Researcher: The target is ribonuclease P protein subunit p14, with the sequence: MPAPATTYERIVYKNPSEHHYMKVCLEFQDHGVGLNVAQFKQLLISALKDLFGEVDAALPLDILTYEEKTLSAILRICSSGLVKLWSSLTLLGSYKGKKCAFRVIQVSPFLLALSGNSRELVLD

The starting minibinder is: SSIADENARRRAKIRMARRGIRAVDAEMAAILAAGDTSNQGQDLLRLFRQMRGEYVRAIRRTEAALQ

Co-folded model of the target and the binder:
């Protein structure tokens, strides 16, 4: 069962995180490669499957925002899946025969902290 | 097709995992060099060690699959 809302709000800055958020972008060596959000999500799932196999790759993964022009996204994943996702993205090297790589811009247990380039943010 | 193509993909995966190990080691070294003793710095070090473990295991599994 979820924690009571009042308790959660009171400790939001020091709450042990149930989710992590990743700001990422996909960079291609060649210009002109586009992906819609569904293709972007399938690529993330494929990267997980490539490293961990189908069963271990079946973890909840949400794309909270996606900007097709920059191939950038904010992802939400449970904290127990963070290592799997991050390591899978690092190992991805191609999409449909075209060289590419994910760049992990920021990782945080707090969504609002993703407004800057930092591994750690302190909210007032 | 075949065995040679699959081994080439496996060797490419091993190379990428070794690059991942180097990247994680560099991130951990940077945290230590900055003297970051905060809880969040300690959590990042633990997370990077876990990621390093995943890359090592991926290398071992992939090496074992080489034909």
């Amino acid at each position: 069962m979820p924690a009571p809302a009042t308790t959660y709000e009171r400790i939001v800055y020091k709450n042990p995180s149930e989710h992590h958020y990743m700001k990422v972008c996909l960079e291609f060596q060649d210009h002109g490669v586009g992906l819609n959000v569904a293709q972007f999500k399938q690529l993330l799932i494929s990267a997980l499957k490539d490293l961990f196999g189908e069963v271990d790759a079946a973890l909840p993964l949400d794309i909270l925002t996606y900007e097709e022009k920059t191939l950038s996204a904010i992802l939400r994943i449970c904290s127990s899946g963070l290592v799997k996702l991050w390591s899978s993205l690092t190992l991805l090297g191609s999409y449909k025969g075209k060289k590419c790589a994910f760049r992990v811009i920021q990782v945080s247990p707090f969504l609002l902290a993703l407004s800057g380039n930092s591994r750690e943010l302190v909210l007032d | 097709s075949s065995i040679a193509d699959e081994n080439a993909r496996r060797r490419a995966k091993i190379r990428m995992a070794r690059r991942g190990i180097r990247a994680v080691d560099a991130e951990m070294a940077a945290i230590l060099a900055a003297g970051d003793t905060s809880n969040q710095g300690q959590d990042l070090l633990r997370l990077f060690r876990q990621m390093r473990g995943e890359y090592v295991r991926a290398i071992r599994r992939t090496e074992a699959a080489l034909q």

All structures and mutation effects here are computed predictions, not measurements.

Does Met51→Glu make the binder bind the target better?

Modeller: No, it is predicted to bind far worse. Met51, on the binder's second helix, rests against the target's Val83, Trp86 and Ser87. With glutamate there, the binder cannot be placed reliably, probably because burying a charge against this largely nonpolar patch is costly. The starting design remains the current lead.

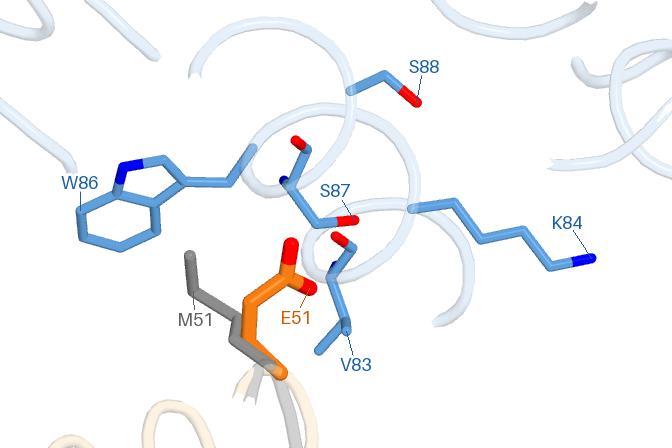
Met51→Glu overlaid on the earlier pose, with the old side chain gray, the new one orange, and target Val83, Lys84, Trp86, Ser87 and Ser88 blue. Throughout, dashed lines are the polar contacts of just the one model drawn; the text goes by what most predictions agree on, which may be fewer bonds.

Researcher: How does predicted affinity change with Lys13→Glu?

Modeller: It falls sharply. Lys13, on the binder's first helix, donates a hydrogen bond to the backbone of target Asp50. Glutamate cannot donate that bond and may be repelled by the aspartate, which could explain why no dependable binding mode emerges. Lysine stays.

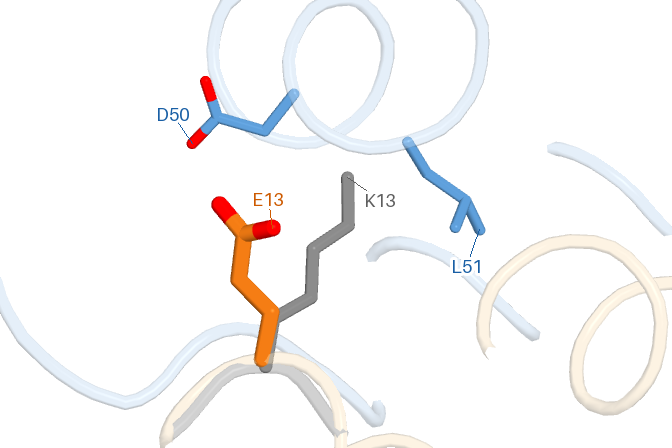
Lys13→Glu overlaid on the earlier pose, beside target Asp50 and Leu51.

Researcher: What verdict would you give Asp43→Phe?

Modeller: Favourable; predicted binding goes up. Asp43, on the second helix, has no lasting contact with the target, whereas phenylalanine reaches the target's His20, on a strand, and Leu82, on a helix. The binder also shifts, bringing its Leu47 against target Val83. The ring plausibly helps by covering surface that a short, charged side chain leaves unused. This candidate becomes the current lead.

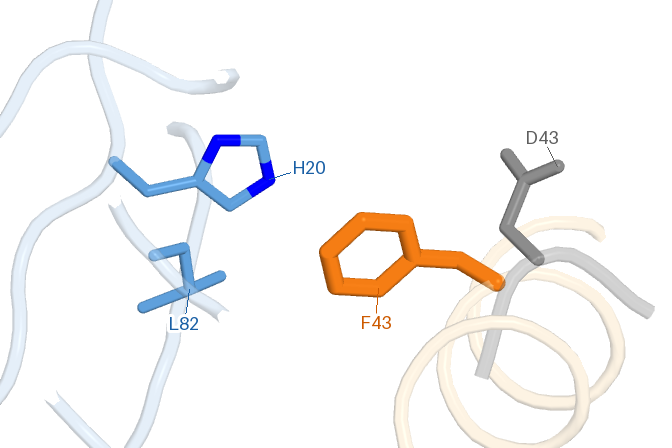
Asp43→Phe with target His20 and Leu82.

Researcher: Does Glu54→Gln improve binding?

Modeller: No, modelled binding is weaker. Either side chain lies against target Phe52, and this candidate even adds a contact between binder Met51 and target Ser87, so the contacts don't explain the drop. The negative charge may matter. Glu54 is retained.

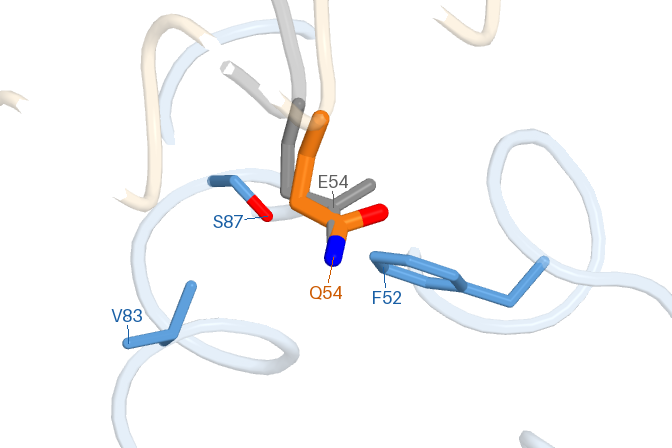
Glu54→Gln with target Phe52, Val83 and Ser87.

Researcher: Describe the change in predicted affinity from Tyr55→His.

Modeller: Predicted affinity falls a long way. In the current lead, Tyr55 on the second helix sits against the target's Ser87 and Thr90 and hydrogen-bonds to Thr90. Histidine leaves the binder's placement uncertain. Its ring is aromatic, but perhaps too small and polar for this site, and it is not kept.

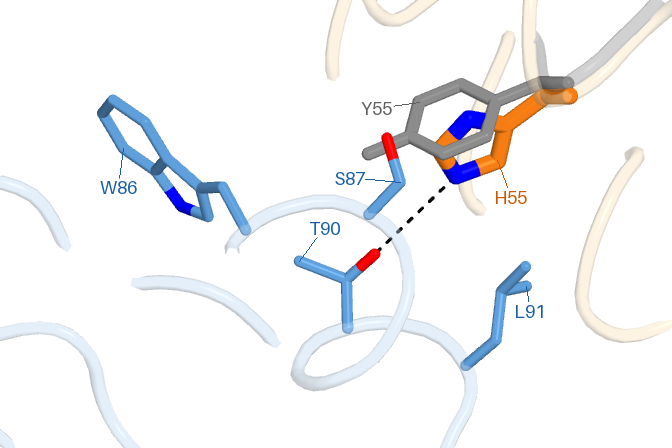
Tyr55→His with target Trp86, Ser87, Thr90 and Leu91.

Researcher: What is your verdict on Tyr55→Thr?

Modeller: Strongly unfavourable; computed binding drops steeply, with no trustworthy arrangement of the complex. Threonine has a hydroxyl too, but its short, branched side chain probably cannot span the gap that tyrosine fills beside target Ser87 and Thr90. The current lead stands.

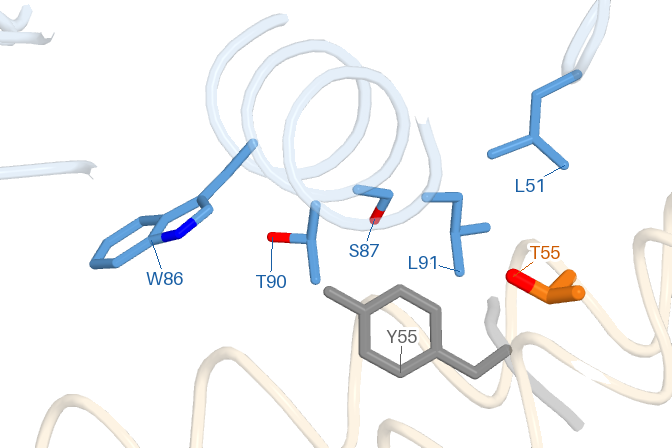
Tyr55→Thr with target Leu51, Trp86, Ser87, Thr90 and Leu91.

Researcher: Does the binder do better with Tyr55→Gln?

Modeller: No, it is expected to bind much worse, and its position on the target becomes unclear. Glutamine is longer than threonine and can form hydrogen bonds, but lacks a broad nonpolar face. That suggests the ring's packing against target Ser87 and Thr90 is what is missed. Tyr55 stays.

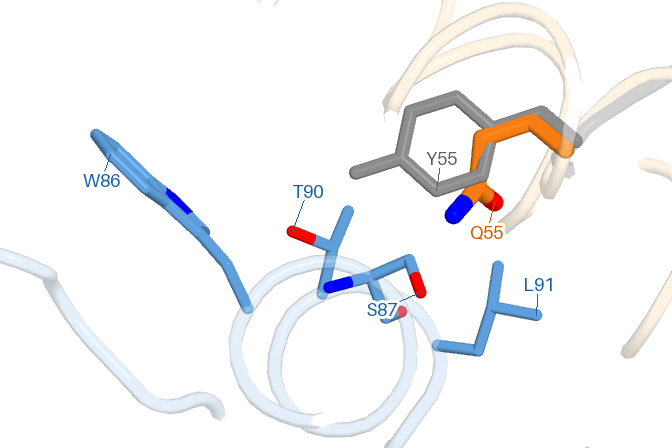
Tyr55→Gln overlaid on the earlier pose, with target Trp86, Ser87, Thr90 and Leu91.

Researcher: What happens to predicted affinity with Ala23→Ile?

Modeller: It rises greatly. Ala23, on the first helix, makes no consistent target contact, while isoleucine extends to target Thr90, whose methyl group offers a nonpolar partner.

The second helix's contacts adjust too. Binder Leu44 now meets target Trp86, binder Met51 trades target Val83 for Ser87, and the hydrogen bond from binder Tyr55 moves from target Thr90 to the backbone of Ser87. The gain may reflect both the added hydrophobic contact and these adjustments. This candidate, carrying Ala23→Ile/Asp43→Phe, is now the current lead.

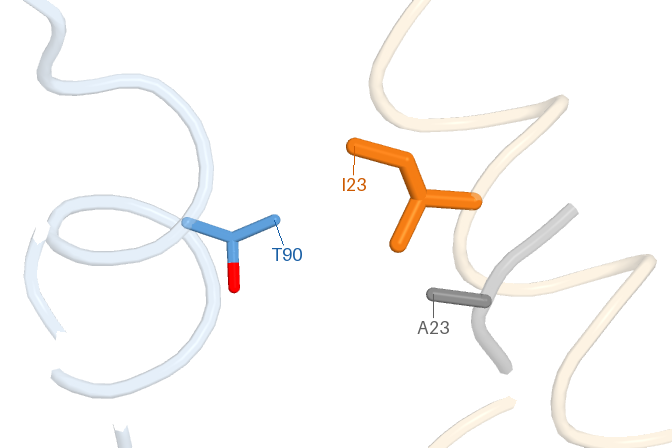
Ala23→Ile with target Thr90.

Researcher: How would you judge Ala58→Phe?

Modeller: Neutral; predicted binding is about flat. Ala58, on the second helix, only grazes target Leu51, and phenylalanine makes fuller contact with it. However, binder Lys13 loses its hydrogen bond to the backbone of target Asp50, so gain and loss may cancel. The mutation is not carried forward.

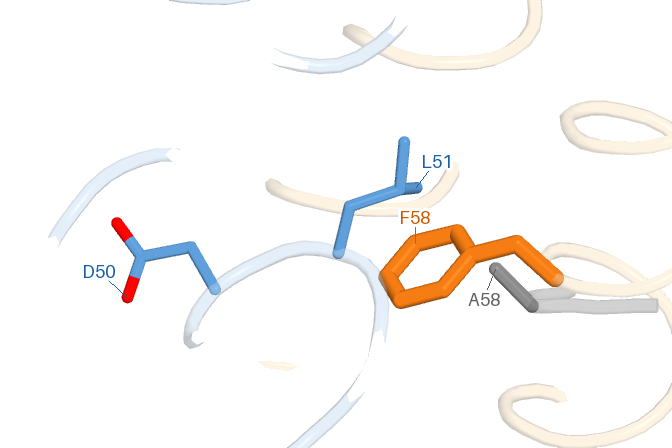
Ala58→Phe with target Asp50 and Leu51.

Researcher: Does Leu47→Thr strengthen binding?

Modeller: Yes, predicted binding goes up. Leu47, on the second helix, touches the target's Leu82 and Trp86, while threonine keeps only Trp86. The contacts alone don't account for the improvement. One possibility is that a smaller residue leaves more room for binder Phe43, a helical turn away. This candidate takes over as the current lead.

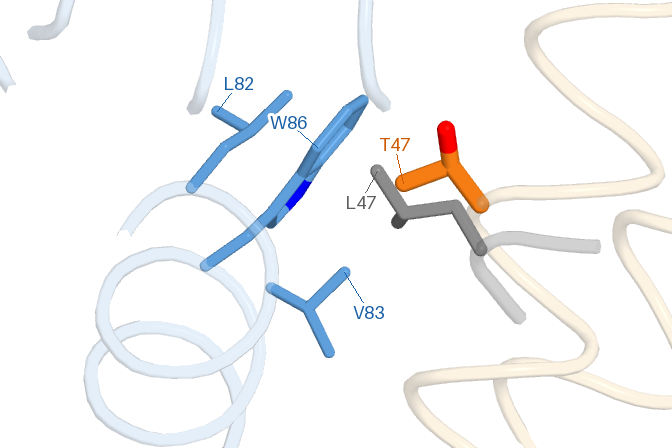
Leu47→Thr with target Leu82, Val83 and Trp86.

Researcher: Describe what Tyr55→Arg does to predicted affinity.

Modeller: It falls heavily. Binder Tyr55 now nestles among the target's Leu51, Ser87 and Leu91, hydrogen-bonding to the Ser87 backbone. Arginine would bring a positive charge next to those leucines, likely a poor match, and no convincing complex is predicted. The current lead is unchanged.

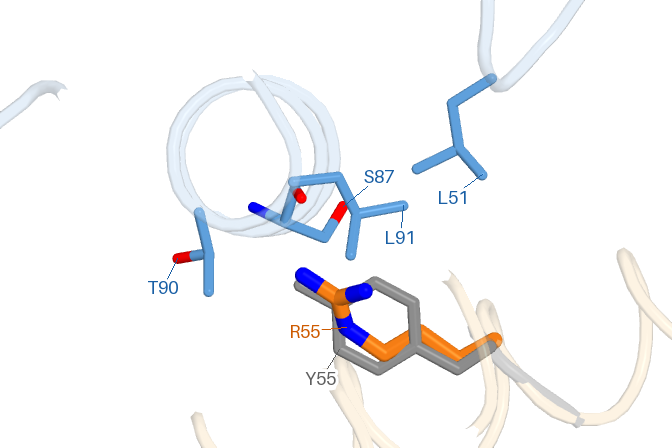
Tyr55→Arg overlaid on the earlier pose, with target Leu51, Ser87, Thr90 and Leu91.

Researcher: What verdict does Tyr55→Gln get now that the binder has Ile23 and Thr47?

Modeller: Very unfavourable again; expected binding goes far down, and the docking is unreliable. The improvements elsewhere evidently don't compensate for removing the ring from target Leu51, Ser87 and Leu91. Tyrosine is kept.

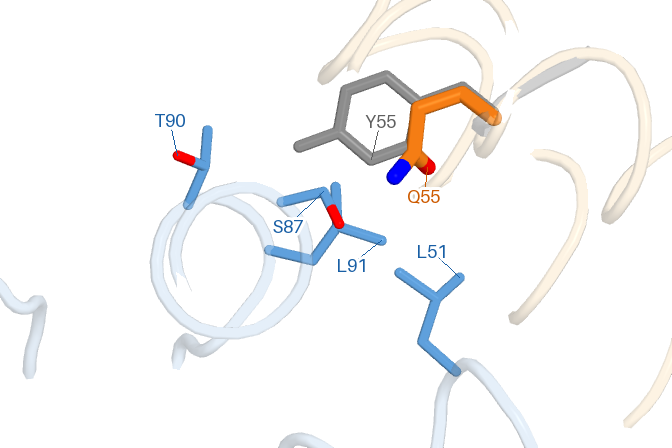
Tyr55→Gln overlaid on the earlier pose, with target Leu51, Ser87, Thr90 and Leu91.

Researcher: Is binding better with Tyr55→Asn?

Modeller: No, it is predicted to be far worse, with no well-defined placement. Asparagine offers the same polar amide as glutamine on a shorter stem, so it presumably cannot replace tyrosine's contact with the target's leucines either. This candidate is set aside.

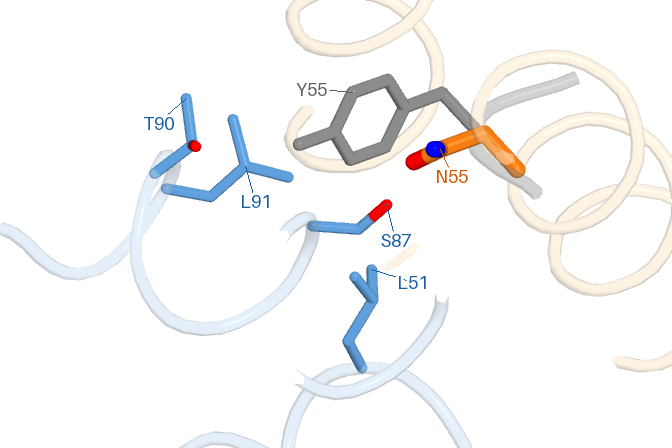
Tyr55→Asn with target Leu51, Ser87, Thr90 and Leu91.

Researcher: How does predicted affinity respond to Asn39→Ile?

Modeller: It holds roughly steady. Asn39, on the second helix, has no persistent partner on the target, and isoleucine picks up the target's Glu9 and Tyr13. These lie outside the main binding patch and may be too exposed for added nonpolar contact to pay off. The current lead keeps Asn39.

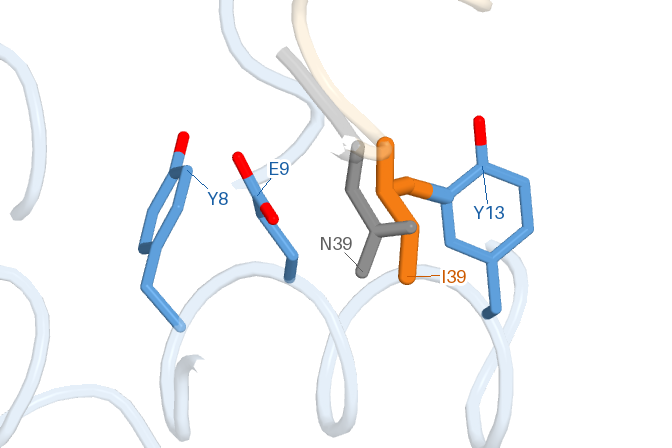
Asn39→Ile with target Tyr8, Glu9 and Tyr13.

Researcher: What is the verdict on Met51→Leu?

Modeller: Unfavourable; modelled binding goes down. Leucine keeps methionine's contacts with target Trp86 and Ser87 and adds Val83, but the binder shifts. Although its Tyr55 gains a hydrogen bond to target Thr90, its Ile23 leaves that residue, and its Lys13 loses both the bond to target Asp50 and contact with target Leu51. Branched leucine seems to fit less easily than flexible methionine, at the expense of the first helix. Met51 stays.

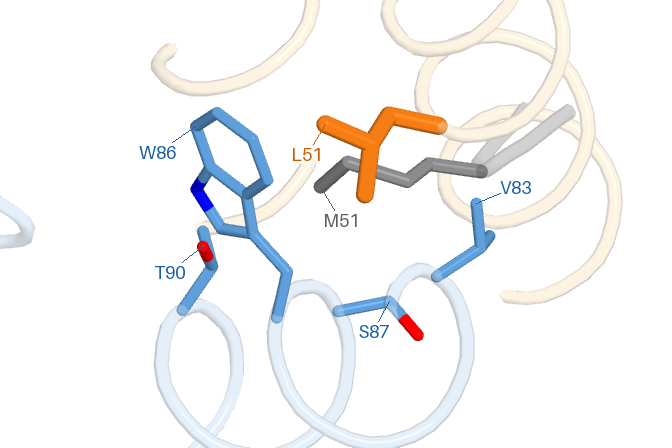
Met51→Leu with target Val83, Trp86, Ser87 and Thr90.

Researcher: Does Tyr55→Phe make it bind better?

Modeller: No, predicted binding stays about the same. Phenylalanine gives up the hydrogen bond to the target's Ser87 backbone, remains against Ser87 and Leu91, and touches Thr90 in place of Leu51. As the binder moves, its Lys13 parts from target Leu51 and its Met51 from target Ser87. Set beside the other substitutions here, this suggests that the six-membered aromatic ring matters much more than the hydroxyl. The current lead retains tyrosine.

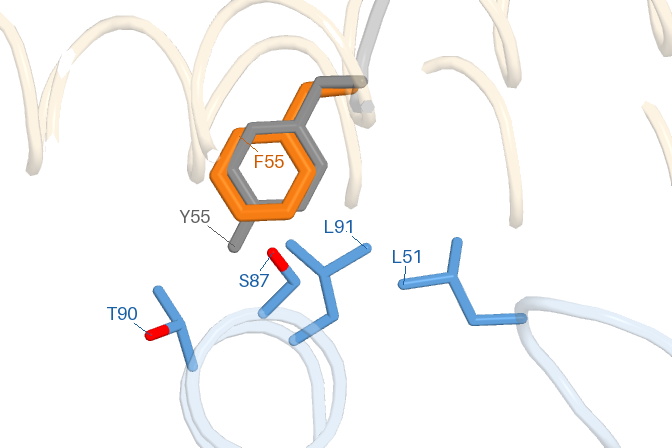
Tyr55→Phe with target Leu51, Ser87, Thr90 and Leu91.

Researcher: Describe the change in predicted affinity with Met16→Trp.

Modeller: Predicted affinity is essentially level. Met16, on the first helix, leans on target Leu91. Tryptophan keeps that contact, reaches target Asp50 and Leu51, and hydrogen-bonds to the Leu91 backbone. Why these additions bring no benefit isn't clear from the contacts, and the mutation is not adopted.

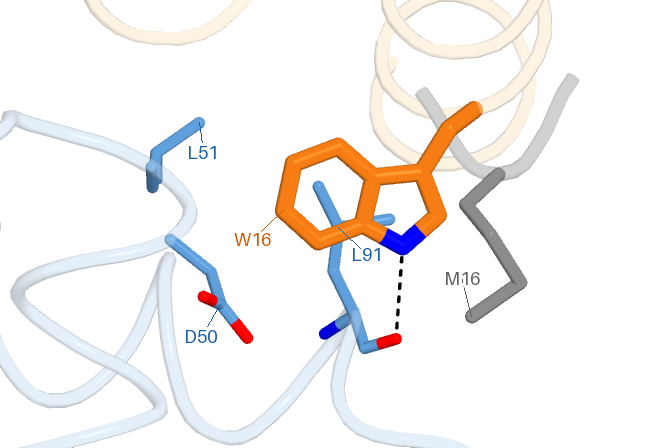
Met16→Trp with target Asp50, Leu51 and Leu91.

Researcher: Which candidate is best overall?

Modeller: The one carrying Ala23→Ile/Asp43→Phe/Leu47→Thr. It is predicted to bind far better than the starting design, and its interface is modelled with confidence. Its sequence is: SSIADENARRRAKIRMARRGIRIVDAEMAAILAAGDTSNQGQFLLRTFRQMRGEYVRAIRRTEAALQ

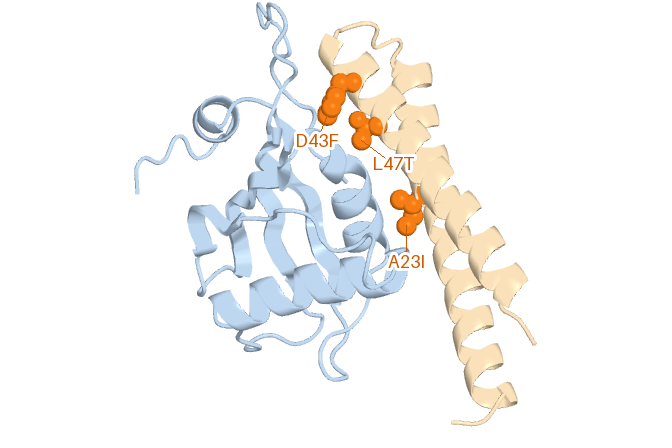
The whole final complex, with the target pale blue, the binder pale orange, and binder Ile23, Phe43 and Thr47 as orange spheres.

Researcher: What does this target want from a binder?

Modeller: The predictions favour mostly nonpolar coverage of the target's helical surface from Leu82 to Leu91. Binder Leu44, Thr47, Phe48 and Met51 gather around target Trp86, with threonine preferred to leucine at 47 and methionine to leucine at 51. Binder position 55 calls for tyrosine or phenylalanine against target Ser87 and Leu91. Hydrophobic side chains usefully extend this core at binder Ile23, which meets target Thr90, and binder Phe43, which meets target His20, Leu82 and Val107. Binder Met16 and Gln50 add cover on target Leu91 and Val83, respectively.

Along the target's Asp50 to Phe52, the predictions favour keeping the binder's positive Lys13 and negative Glu54. Binder Arg61 also hydrogen-bonds to the backbone of target Leu51, though no candidate tests it.

They disfavour glutamate at binder positions 13 and 51, and small, strongly polar or charged replacements at 55. Extra contact is not enough in itself: tryptophan at 16, isoleucine at 39 and phenylalanine at 58 each touch more of the target while leaving predicted binding about where it is.